# Mutating a minibinder against a DUF306 domain-containing protein

The target was a DUF306 domain-containing protein from Actinomycetota.

Target sequence: MHPIIGTWDVSLKTPIGTLSAIYIFSDAGGALTGTASTTSEAVPLAAIDCDGPRVTWRQSVTRPMRLNLDFDVVVDGQTLTGHSRAGRLPRTAVTGTRRATRED

Starting binder: QQQQQQQQLMEQLLKKYTDRQLRRLFYRLMRRRREARRNGDPELLAKLERQLHIAMGLIIYAWLNGYNNEEEEEEEEEEEEEEEEEEEEEEDD

Computed backbone of the complex, before any changes:
């Protein structure tokens, strides 16, 4: 079971401020899957790859325009840290905190 | 520190621009960055990099918050133009 499995409150530190979204990673029959949730939709993550605690994936943004965001993070217990990058644009710092949701 | 004021400003900008106008602005900034890099203009390059990072943040913000500014459906001309990693390699095209 990979340490990224679970629900994460993820923050992207952009020049216009910190943007937040919910990322959910699951194990489906030995395959790691994920989604990113916004206020209006949940979209699947693609190309999820793990190298120990390091996890990379791609997320597409389609509106108002298409951006392919490449995430590269390291999971450390209840946190993850790393960067997101759209093509040749400057990297955006990413942090995340594991959400505890399966109590009781 | 003034994150809430920046967010309000970003929302005002999103109301001013249609999705198509944002895509065109972003694409133009990408081309100008490539030209500035080719011409060896580091001050302009740095300015364009900041503008692109801001524009990217605005696009992500709009997506996260479900902003959908009404626009015409002339989408066909933009389906492939953006982030296909415009050649930053000195290709003599």
């Amino acid at each position: 079971m990979h340490p990224i499995i679970g629900t994460w409150d993820v923050s992207l530190k952009t020049p216009i401020g910190t943007l937040s979204a919910i990322y959910i990673f699951s194990d489906a029959g030995g395959a790691l899957t994920g989604t990113a949730s916004t206020t209006s939709e949940a979209v699947p993550l693609a190309a999820i790859d793990c190298d120990g605690p390091r996890v990379t994936w791609r997320q597409s943004v389609t509106r108002p325009m298409r951006l392919n965001l490449d995430f590269d993070v390291v999971v450390d217990g209840q946190t993850l840290t790393g960067h997101s990058r759209a093509g040749r644009l400057p990297r955006t710092a990413v942090t995340g905190t594991r959400r505890a949701t399966r109590e009781d | 520190q003034q994150q809430q004021q920046q967010q309000q400003l970003m929302e005002q900008l999103l109301k001013k621009y249609t999705d198509r106008q944002l895509r065109r602005l972003f694409y133009r900034l990408m081309r100008r960055r490539r030209e500035a890099r080719r011409n060896g203009d580091p001050e302009l390059l740095a300015k364009l990099e900041r503008q692109l990072h801001i524009a990217m943040g605005l696009i992500i913000y709009a997506w996260l918050n479900g902003y959908n500014n009404e626009e015409e459906e002339e989408e066909e001309e933009e389906e492939e133009e953006e982030e296909e990693e415009e050649e930053e390699e000195e290709e003599d095209d």

Nothing was measured in a lab: every structure and every outcome below came from a computational prediction.

## Step 1: Gln6Leu and Glu88Asn

In the binder's first helix, Gln6 grazed the target's Ile16 and Gly17, while Glu88 in its fourth helix had no lasting contact. The calculation was indifferent to these mutations, and they were dropped. Leu6 settled against Ile16 and Asn88 stayed unengaged, so the added hydrophobic contact apparently mattered little.

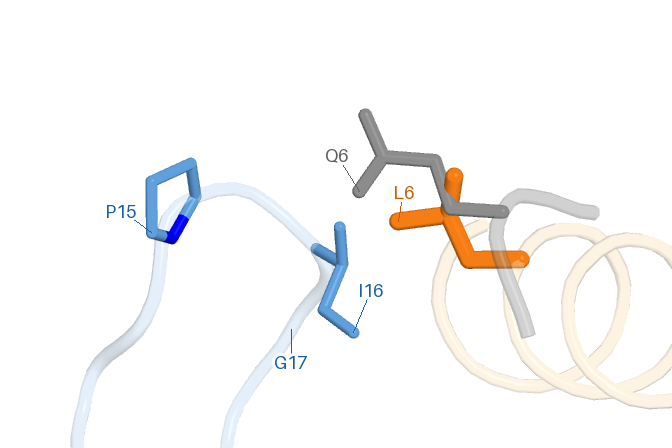
Gln6Leu near target Ile16 and Gly17, with the old side chain gray, the new one orange and target residues blue. The close-ups each come from a single predicted structure, whose polar contacts are dashed; the text goes by what most predictions agree on, which may be fewer bonds.

## Step 2: Leu64Val and Glu88Gln

Leu64, in the binder's third helix, hydrogen-bonded through its backbone to target Thr39; Glu88 had no partner. Predicted binding stayed level, and neither mutation was kept. Val64 only brushed the target, losing the Thr39 bonds, which suggested they were dispensable.

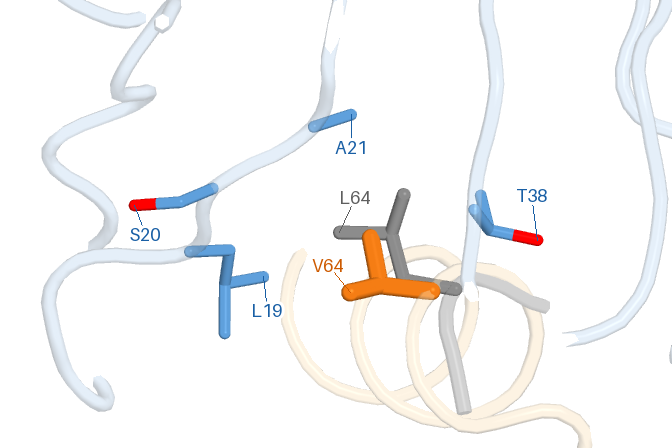
Leu64Val beside target Leu19, Ser20, Ala21 and Thr38.

## Step 3: Lys16Gln and Gly57Pro

Binder Lys16 lay outside the interface, while Gly57, within the third helix, lightly touched target Thr14, Ile16 and Leu19. The pair was a predicted loss and was discarded. Pro57 pressed against Thr14 and Ile16, but binder His53 lost its hydrogen bond to target Thr92, and binder Ile54 left target Pro15. Proline may have distorted the helix, although it was not tested alone.

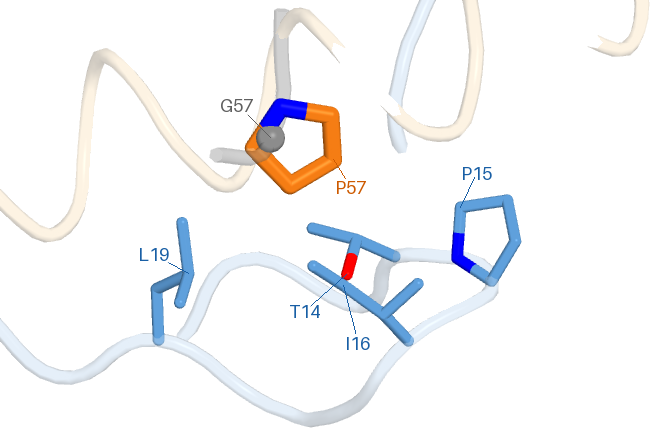
Gly57Pro among target Thr14, Pro15, Ile16 and Leu19.

## Step 4: Gly66Asn and Glu82Gly

The binder's loop residue Gly66 skimmed target Thr39 and Ser40, and its Glu82 grazed target Arg66. With no predicted change, the working design stood. Asn66 engaged no more firmly than glycine had, and Gly82 made no stable contact.

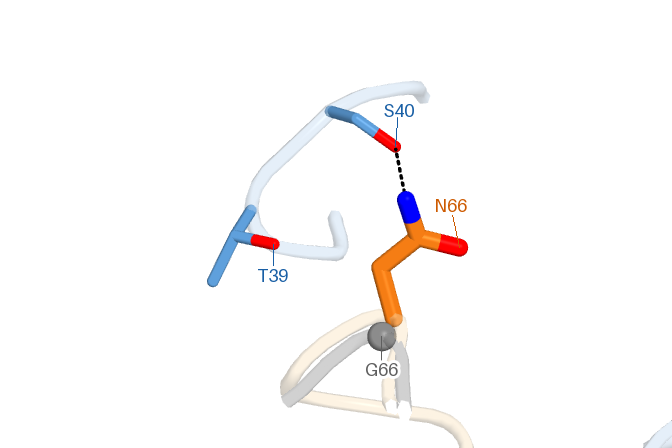
Gly66Asn next to target Thr39 and Ser40.

## Step 5: Arg23Lys, Leu64Met and Glu82Gln

Arg23, in the binder's second helix, rested on target Met65; Leu64 bonded to target Thr39, and Glu82 brushed target Arg66. The calculation called a tie, so nothing was adopted. Lys23 preserved the Met65 contact, and Met64 lay against target Leu19, Ser20 and Thr38. Both swaps were conservative, which probably made them tolerable.

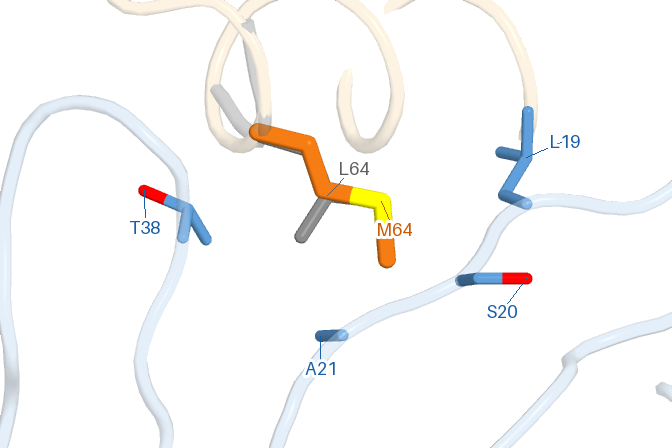
Leu64Met with target Leu19, Ser20, Ala21 and Thr38.

## Step 6: Ile60Met, Trp63Tyr and Asn68Val

Binder Ile60 touched target Leu19 and Leu69, and Asn68 grazed target Arg63. Binder Trp63 spanned target Thr38, Val43, Gln59 and Val61 and hydrogen-bonded to Glu41. The variant was predicted to bind about as well and was set aside. Met60 retained only Leu69, Tyr63 only Thr38 and Val61, and Val68 stayed marginal. The contacts did not explain why this cost so little.

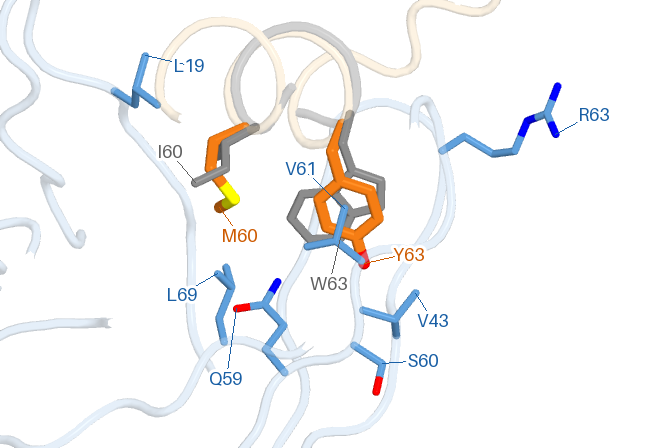
Trp63Tyr and Ile60Met amid target Leu19, Val43, Gln59, Val61 and Leu69.

## Step 7: Ile59Tyr, Tyr61Leu and Glu83Met

On the binder, Ile59 nestled against target Pro64, Met65 and Leu67, Tyr61 met target Leu19, and Glu83 was free. The calculation disfavored the set, and it was dropped. Yet Tyr59 added a hydrogen bond to Met65's backbone, Leu61 reached target Ile16, and Met83 found Met65. The bulkier tyrosine may have shifted the fit, as binder Arg37 now sat near the similarly charged target Arg88, but no single cause was isolated.

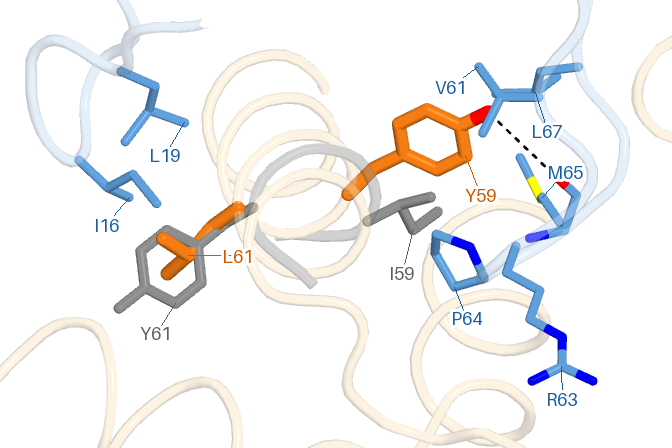
Ile59Tyr and Tyr61Leu with target Ile16, Leu19, Pro64, Met65 and Leu67.

## Step 8: Leu22Ile, Leu64Pro and Glu83Thr

Binder Leu22 leaned on target Pro64, binder Leu64 bonded to target Thr39, and Glu83 had no partner. This variant was predicted to bind worse and was rejected. Its placement was too uncertain to read contacts from. Proline, which lacks a backbone amide hydrogen, plausibly disturbed the end of the third helix.

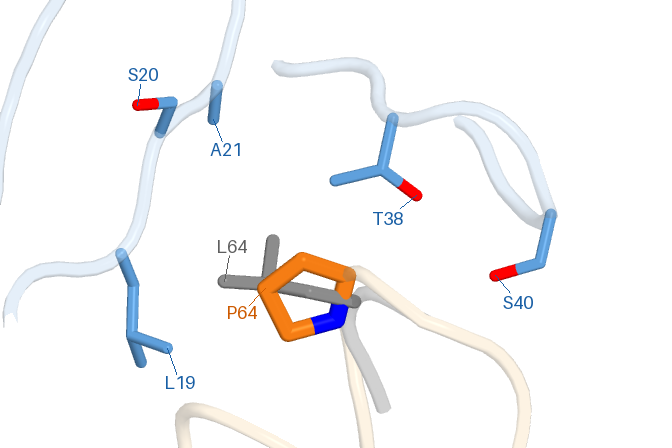
Leu64Pro with target Leu19, Ser20, Ala21, Thr38 and Ser40.

## Step 9: Arg33Lys, Glu82Asp and Glu83Leu

Binder Arg33 lay along target Arg88 and hydrogen-bonded to its backbone; of the two glutamates, only Glu82 brushed the target, at Arg66. The predicted effect was neutral, leaving the working design unchanged. Lys33 lost the hydrogen bond, apparently at little cost, while Asp82 and Leu83 stayed unengaged.

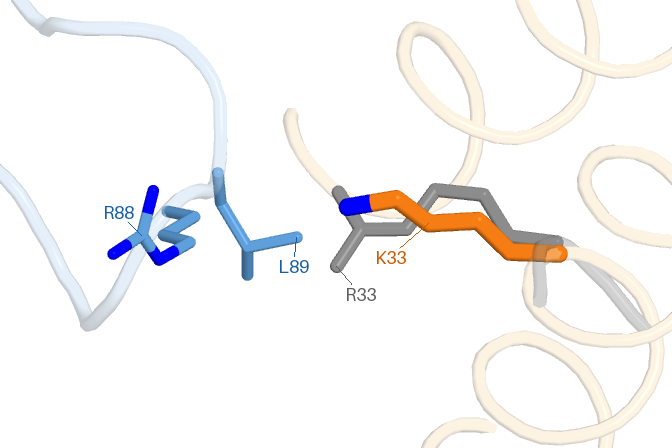
Arg33Lys beside target Arg88 and Leu89.

## Step 10: Gln7Arg, Ala62Leu and Glu88Asn

Of these binder residues, only Ala62 touched the target, at Pro64. The calculation showed no preference, and the mutations were left behind. Leu62 met the same proline and the others found nothing, so the extra bulk seemed to have no further surface to cover.

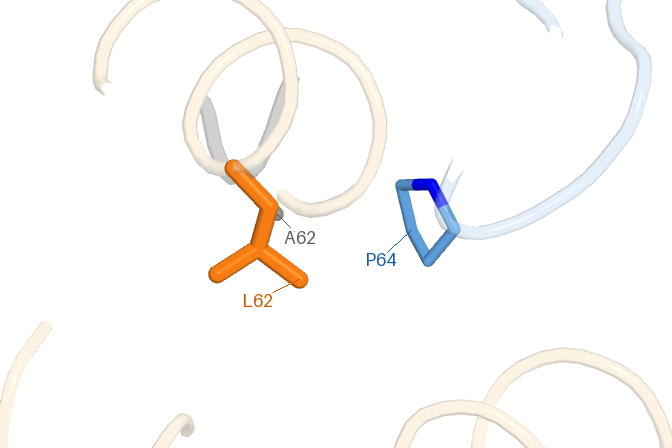
Ala62Leu next to target Pro64.

## Step 11: Arg33Leu, Leu58Arg and Glu83Asp

In the binder, Arg33 held the backbone of target Arg88, Leu58 skimmed target Ile16, and Glu83 was free. Predicted binding held steady, and none was retained. Leu33 only grazed target Leu89, and Arg58 remained peripheral. Binder Arg37 took over the bond to Arg88, perhaps compensating despite their like charges.

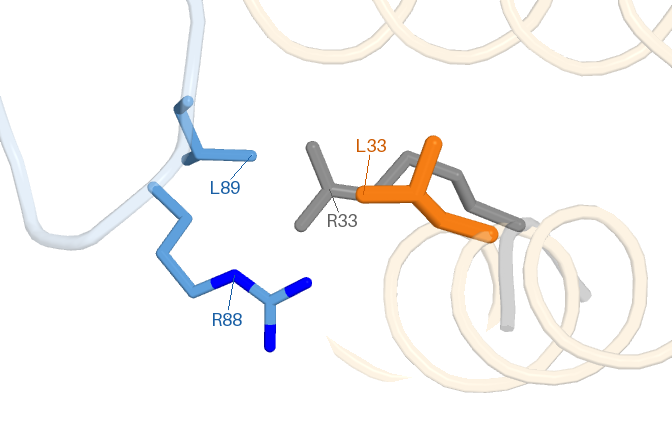
Arg33Leu near target Arg88 and Leu89.

## Step 12: Gln6Glu, Met10Phe and Glu85Tyr

Binder Gln6 brushed target Ile16 and Gly17, Met10 rested on that same isoleucine, and Glu85 had no lasting partner. The result was a predicted gain, and all three entered the working design.

Glu6 lay against Gly17 and hydrogen-bonded to the backbone of target Thr18. Phe10 covered target Ile16, Gly17 and Leu19, while Tyr85 reached target Leu67 and Ala86. Having no side chain, Gly17 probably left a flat stretch of strand suited to an aromatic ring, though the credit could not be divided among the mutations.

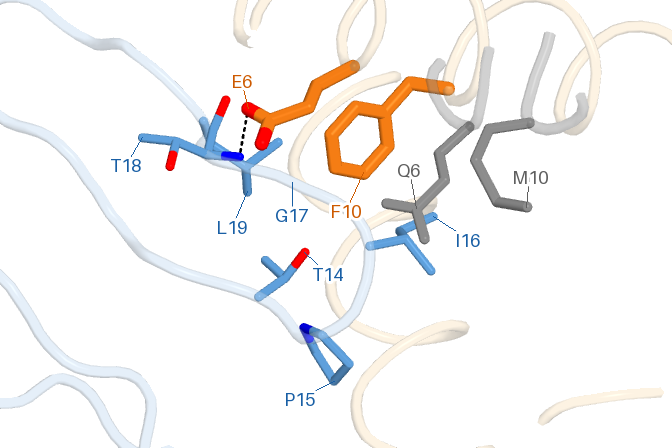
Met10Phe and Gln6Glu along target Ile16, Gly17, Thr18 and Leu19.

## Step 13: Gly57Ala and Gly66Asp

Both binder glycines made only glancing contact, Gly57 with target Thr14 and Leu19, and Gly66 with target Thr39. The calculation favored the pair, and both were carried forward.

Ala57 fitted against Thr14, and neighboring binder Leu58 closed onto target Ile16. Asp66 hydrogen-bonded to the backbones and side chains of target Thr39 and Ser40. Alanine likely filled a small gap and steadied the helix, while a carboxylate is well suited to a loop's amides and hydroxyls. Either or both could have been responsible.

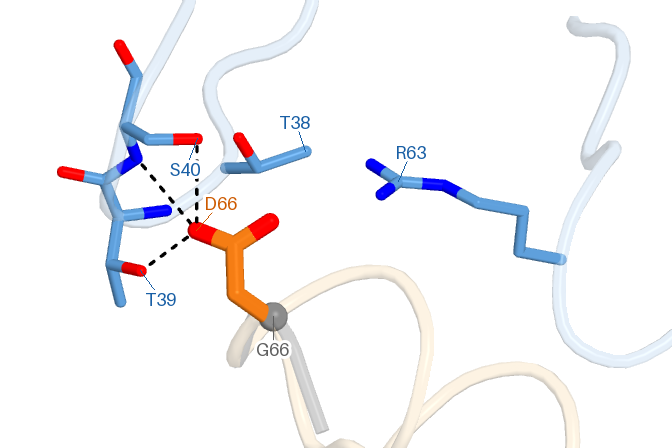
Gly66Asp by target Thr38, Thr39, Ser40 and Arg63.

## Step 14: Glu6Phe, Phe10Leu and Leu64Asn

Binder Glu6 bonded to target Thr18, Phe10 covered target Ile16, Gly17 and Leu19, and Leu64 now touched target Ala21 as well as bonding to Thr39. A large predicted loss followed, and the set was discarded. Phe6 spread along the strand without the hydrogen bond, Leu10 made only faint contact, and Asn64 kept Thr39 but lost Ala21. Weakening several anchors together probably outweighed the new ring's packing.

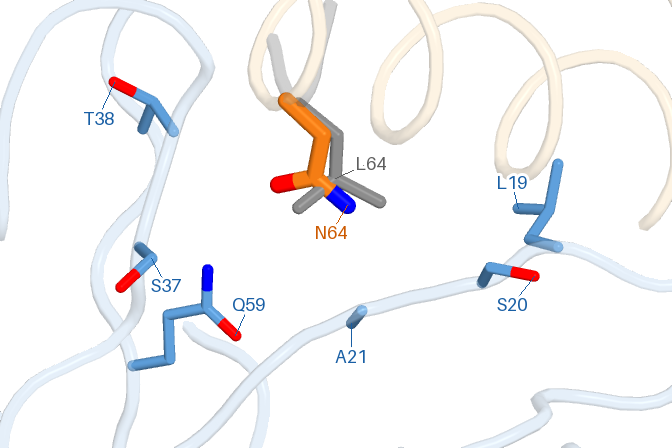
Leu64Asn among target Leu19, Ala21, Thr38 and Gln59.

## Step 15: Arg50Phe and Glu79Lys

Neither binder residue had a consistent partner on the target. The mutations made no appreciable predicted difference and were not kept. Lys79 stayed free, while Phe50 reached target Pro15, perhaps adding little because binder His53 and Ile54 already covered it.

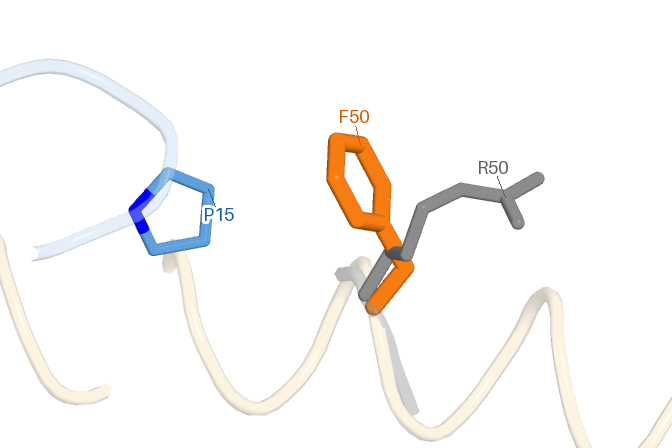
Arg50Phe beside target Pro15.

## Step 16: Gln7Lys and Asp92Ser

Gln7 and Asp92, near opposite ends of the binder chain, did not engage the target. The calculation rated the variant about equal, so the working design stood. The replacements were just as uninvolved, the likely reason for the tie.

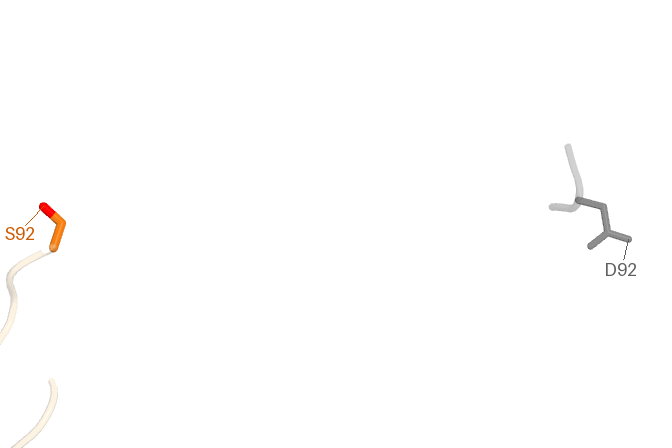
Asp92Ser, with the old binder overlaid on the new pose and no target residue near enough to draw.

## Step 17: Glu6Pro and Ala57Leu

Binder Glu6 touched target Gly17 and bonded to Thr18, while Ala57 sat against target Thr14. The variant was predicted to bind far worse and was rejected. Pro6 kept Gly17 but lost the hydrogen bond. Leu57 reached target Leu19, yet binder His53 and Ile54 came off target Pro15, and binder Leu58 off target Ile16. Leucine may have wedged the third helix away, and proline may also have unsettled the first.

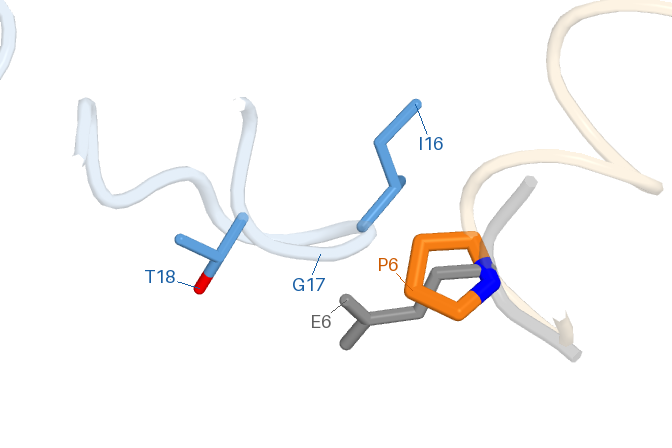
Glu6Pro near target Ile16, Gly17 and Thr18.

## Step 18: Phe26Tyr, Tyr27Leu and Met56His

Binder Phe26 bridged target Met65 and Leu89, with Tyr27 also on the former and Met56 on the latter. These mutations were disfavored by the calculation and dropped. Tyr26 traded Leu89 for target Leu67, Leu27 scarcely reached Met65, and His56 moved to target Leu67, Leu69 and Ala86. More polar side chains probably suited this greasy patch poorly, though none was tested separately.

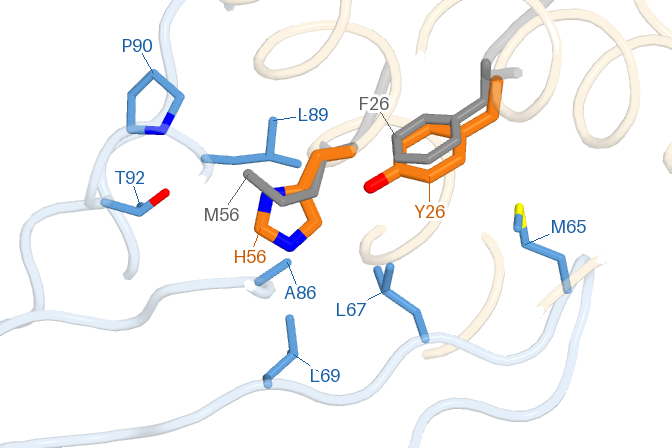
Met56His and Phe26Tyr among target Met65, Leu67, Leu69, Ala86 and Leu89.

## The final design

The best design emerged from step 13, carrying Gln6Glu, Met10Phe, Gly57Ala, Gly66Asp and Glu85Tyr. It was predicted to bind far better than the start, with a confidently modelled interface. Tyr85 was no longer among its steady contacts, leaving that mutation's value uncertain.

Final sequence: QQQQQEQQLFEQLLKKYTDRQLRRLFYRLMRRRREARRNGDPELLAKLERQLHIAMALIIYAWLNDYNNEEEEEEEEEEEEEEEYEEEEEEDD

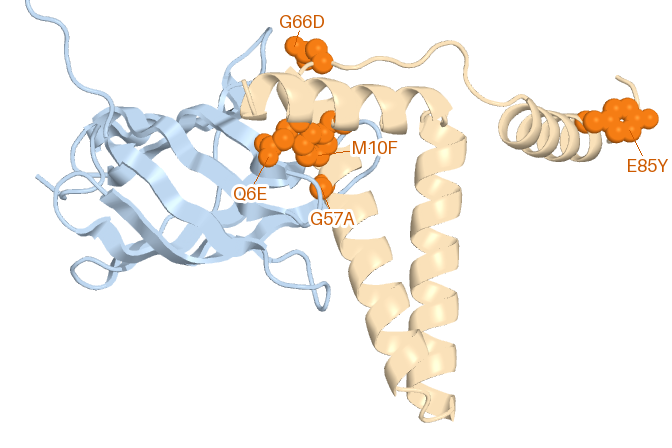
The final complex, with the target pale blue, the binder pale orange and side chains differing from the start as orange spheres.

## What this target wants from a binder

The predictions favored a largely hydrophobic center. Binder Phe26, Met56, Ile59 and Ile60 covered the target's Leu19, Met65, Leu67, Leu69 and Leu89, flanked by binder His53 and Ile54 at target Pro15 and an aromatic residue at binder position 63. The gains came with an aromatic ring at binder position 10 over target Gly17, a small alanine at 57 against target Thr14, and acidic hydrogen-bond acceptors at 6 and 66, facing target Thr18 and the Thr39–Ser40 loop respectively.

The calculation disfavored variants with proline at binder helix positions 6, 57 or 64, extra bulk at 57 or 59, more polar residues at 26 and 56, or the joint loss of Glu6, Phe10 and Leu64. Because mutations came in groups, these lessons remained inferences. Added contacts alone often brought no predicted gain, and the favored variants combined close packing with new hydrogen bonds to the target's backbone.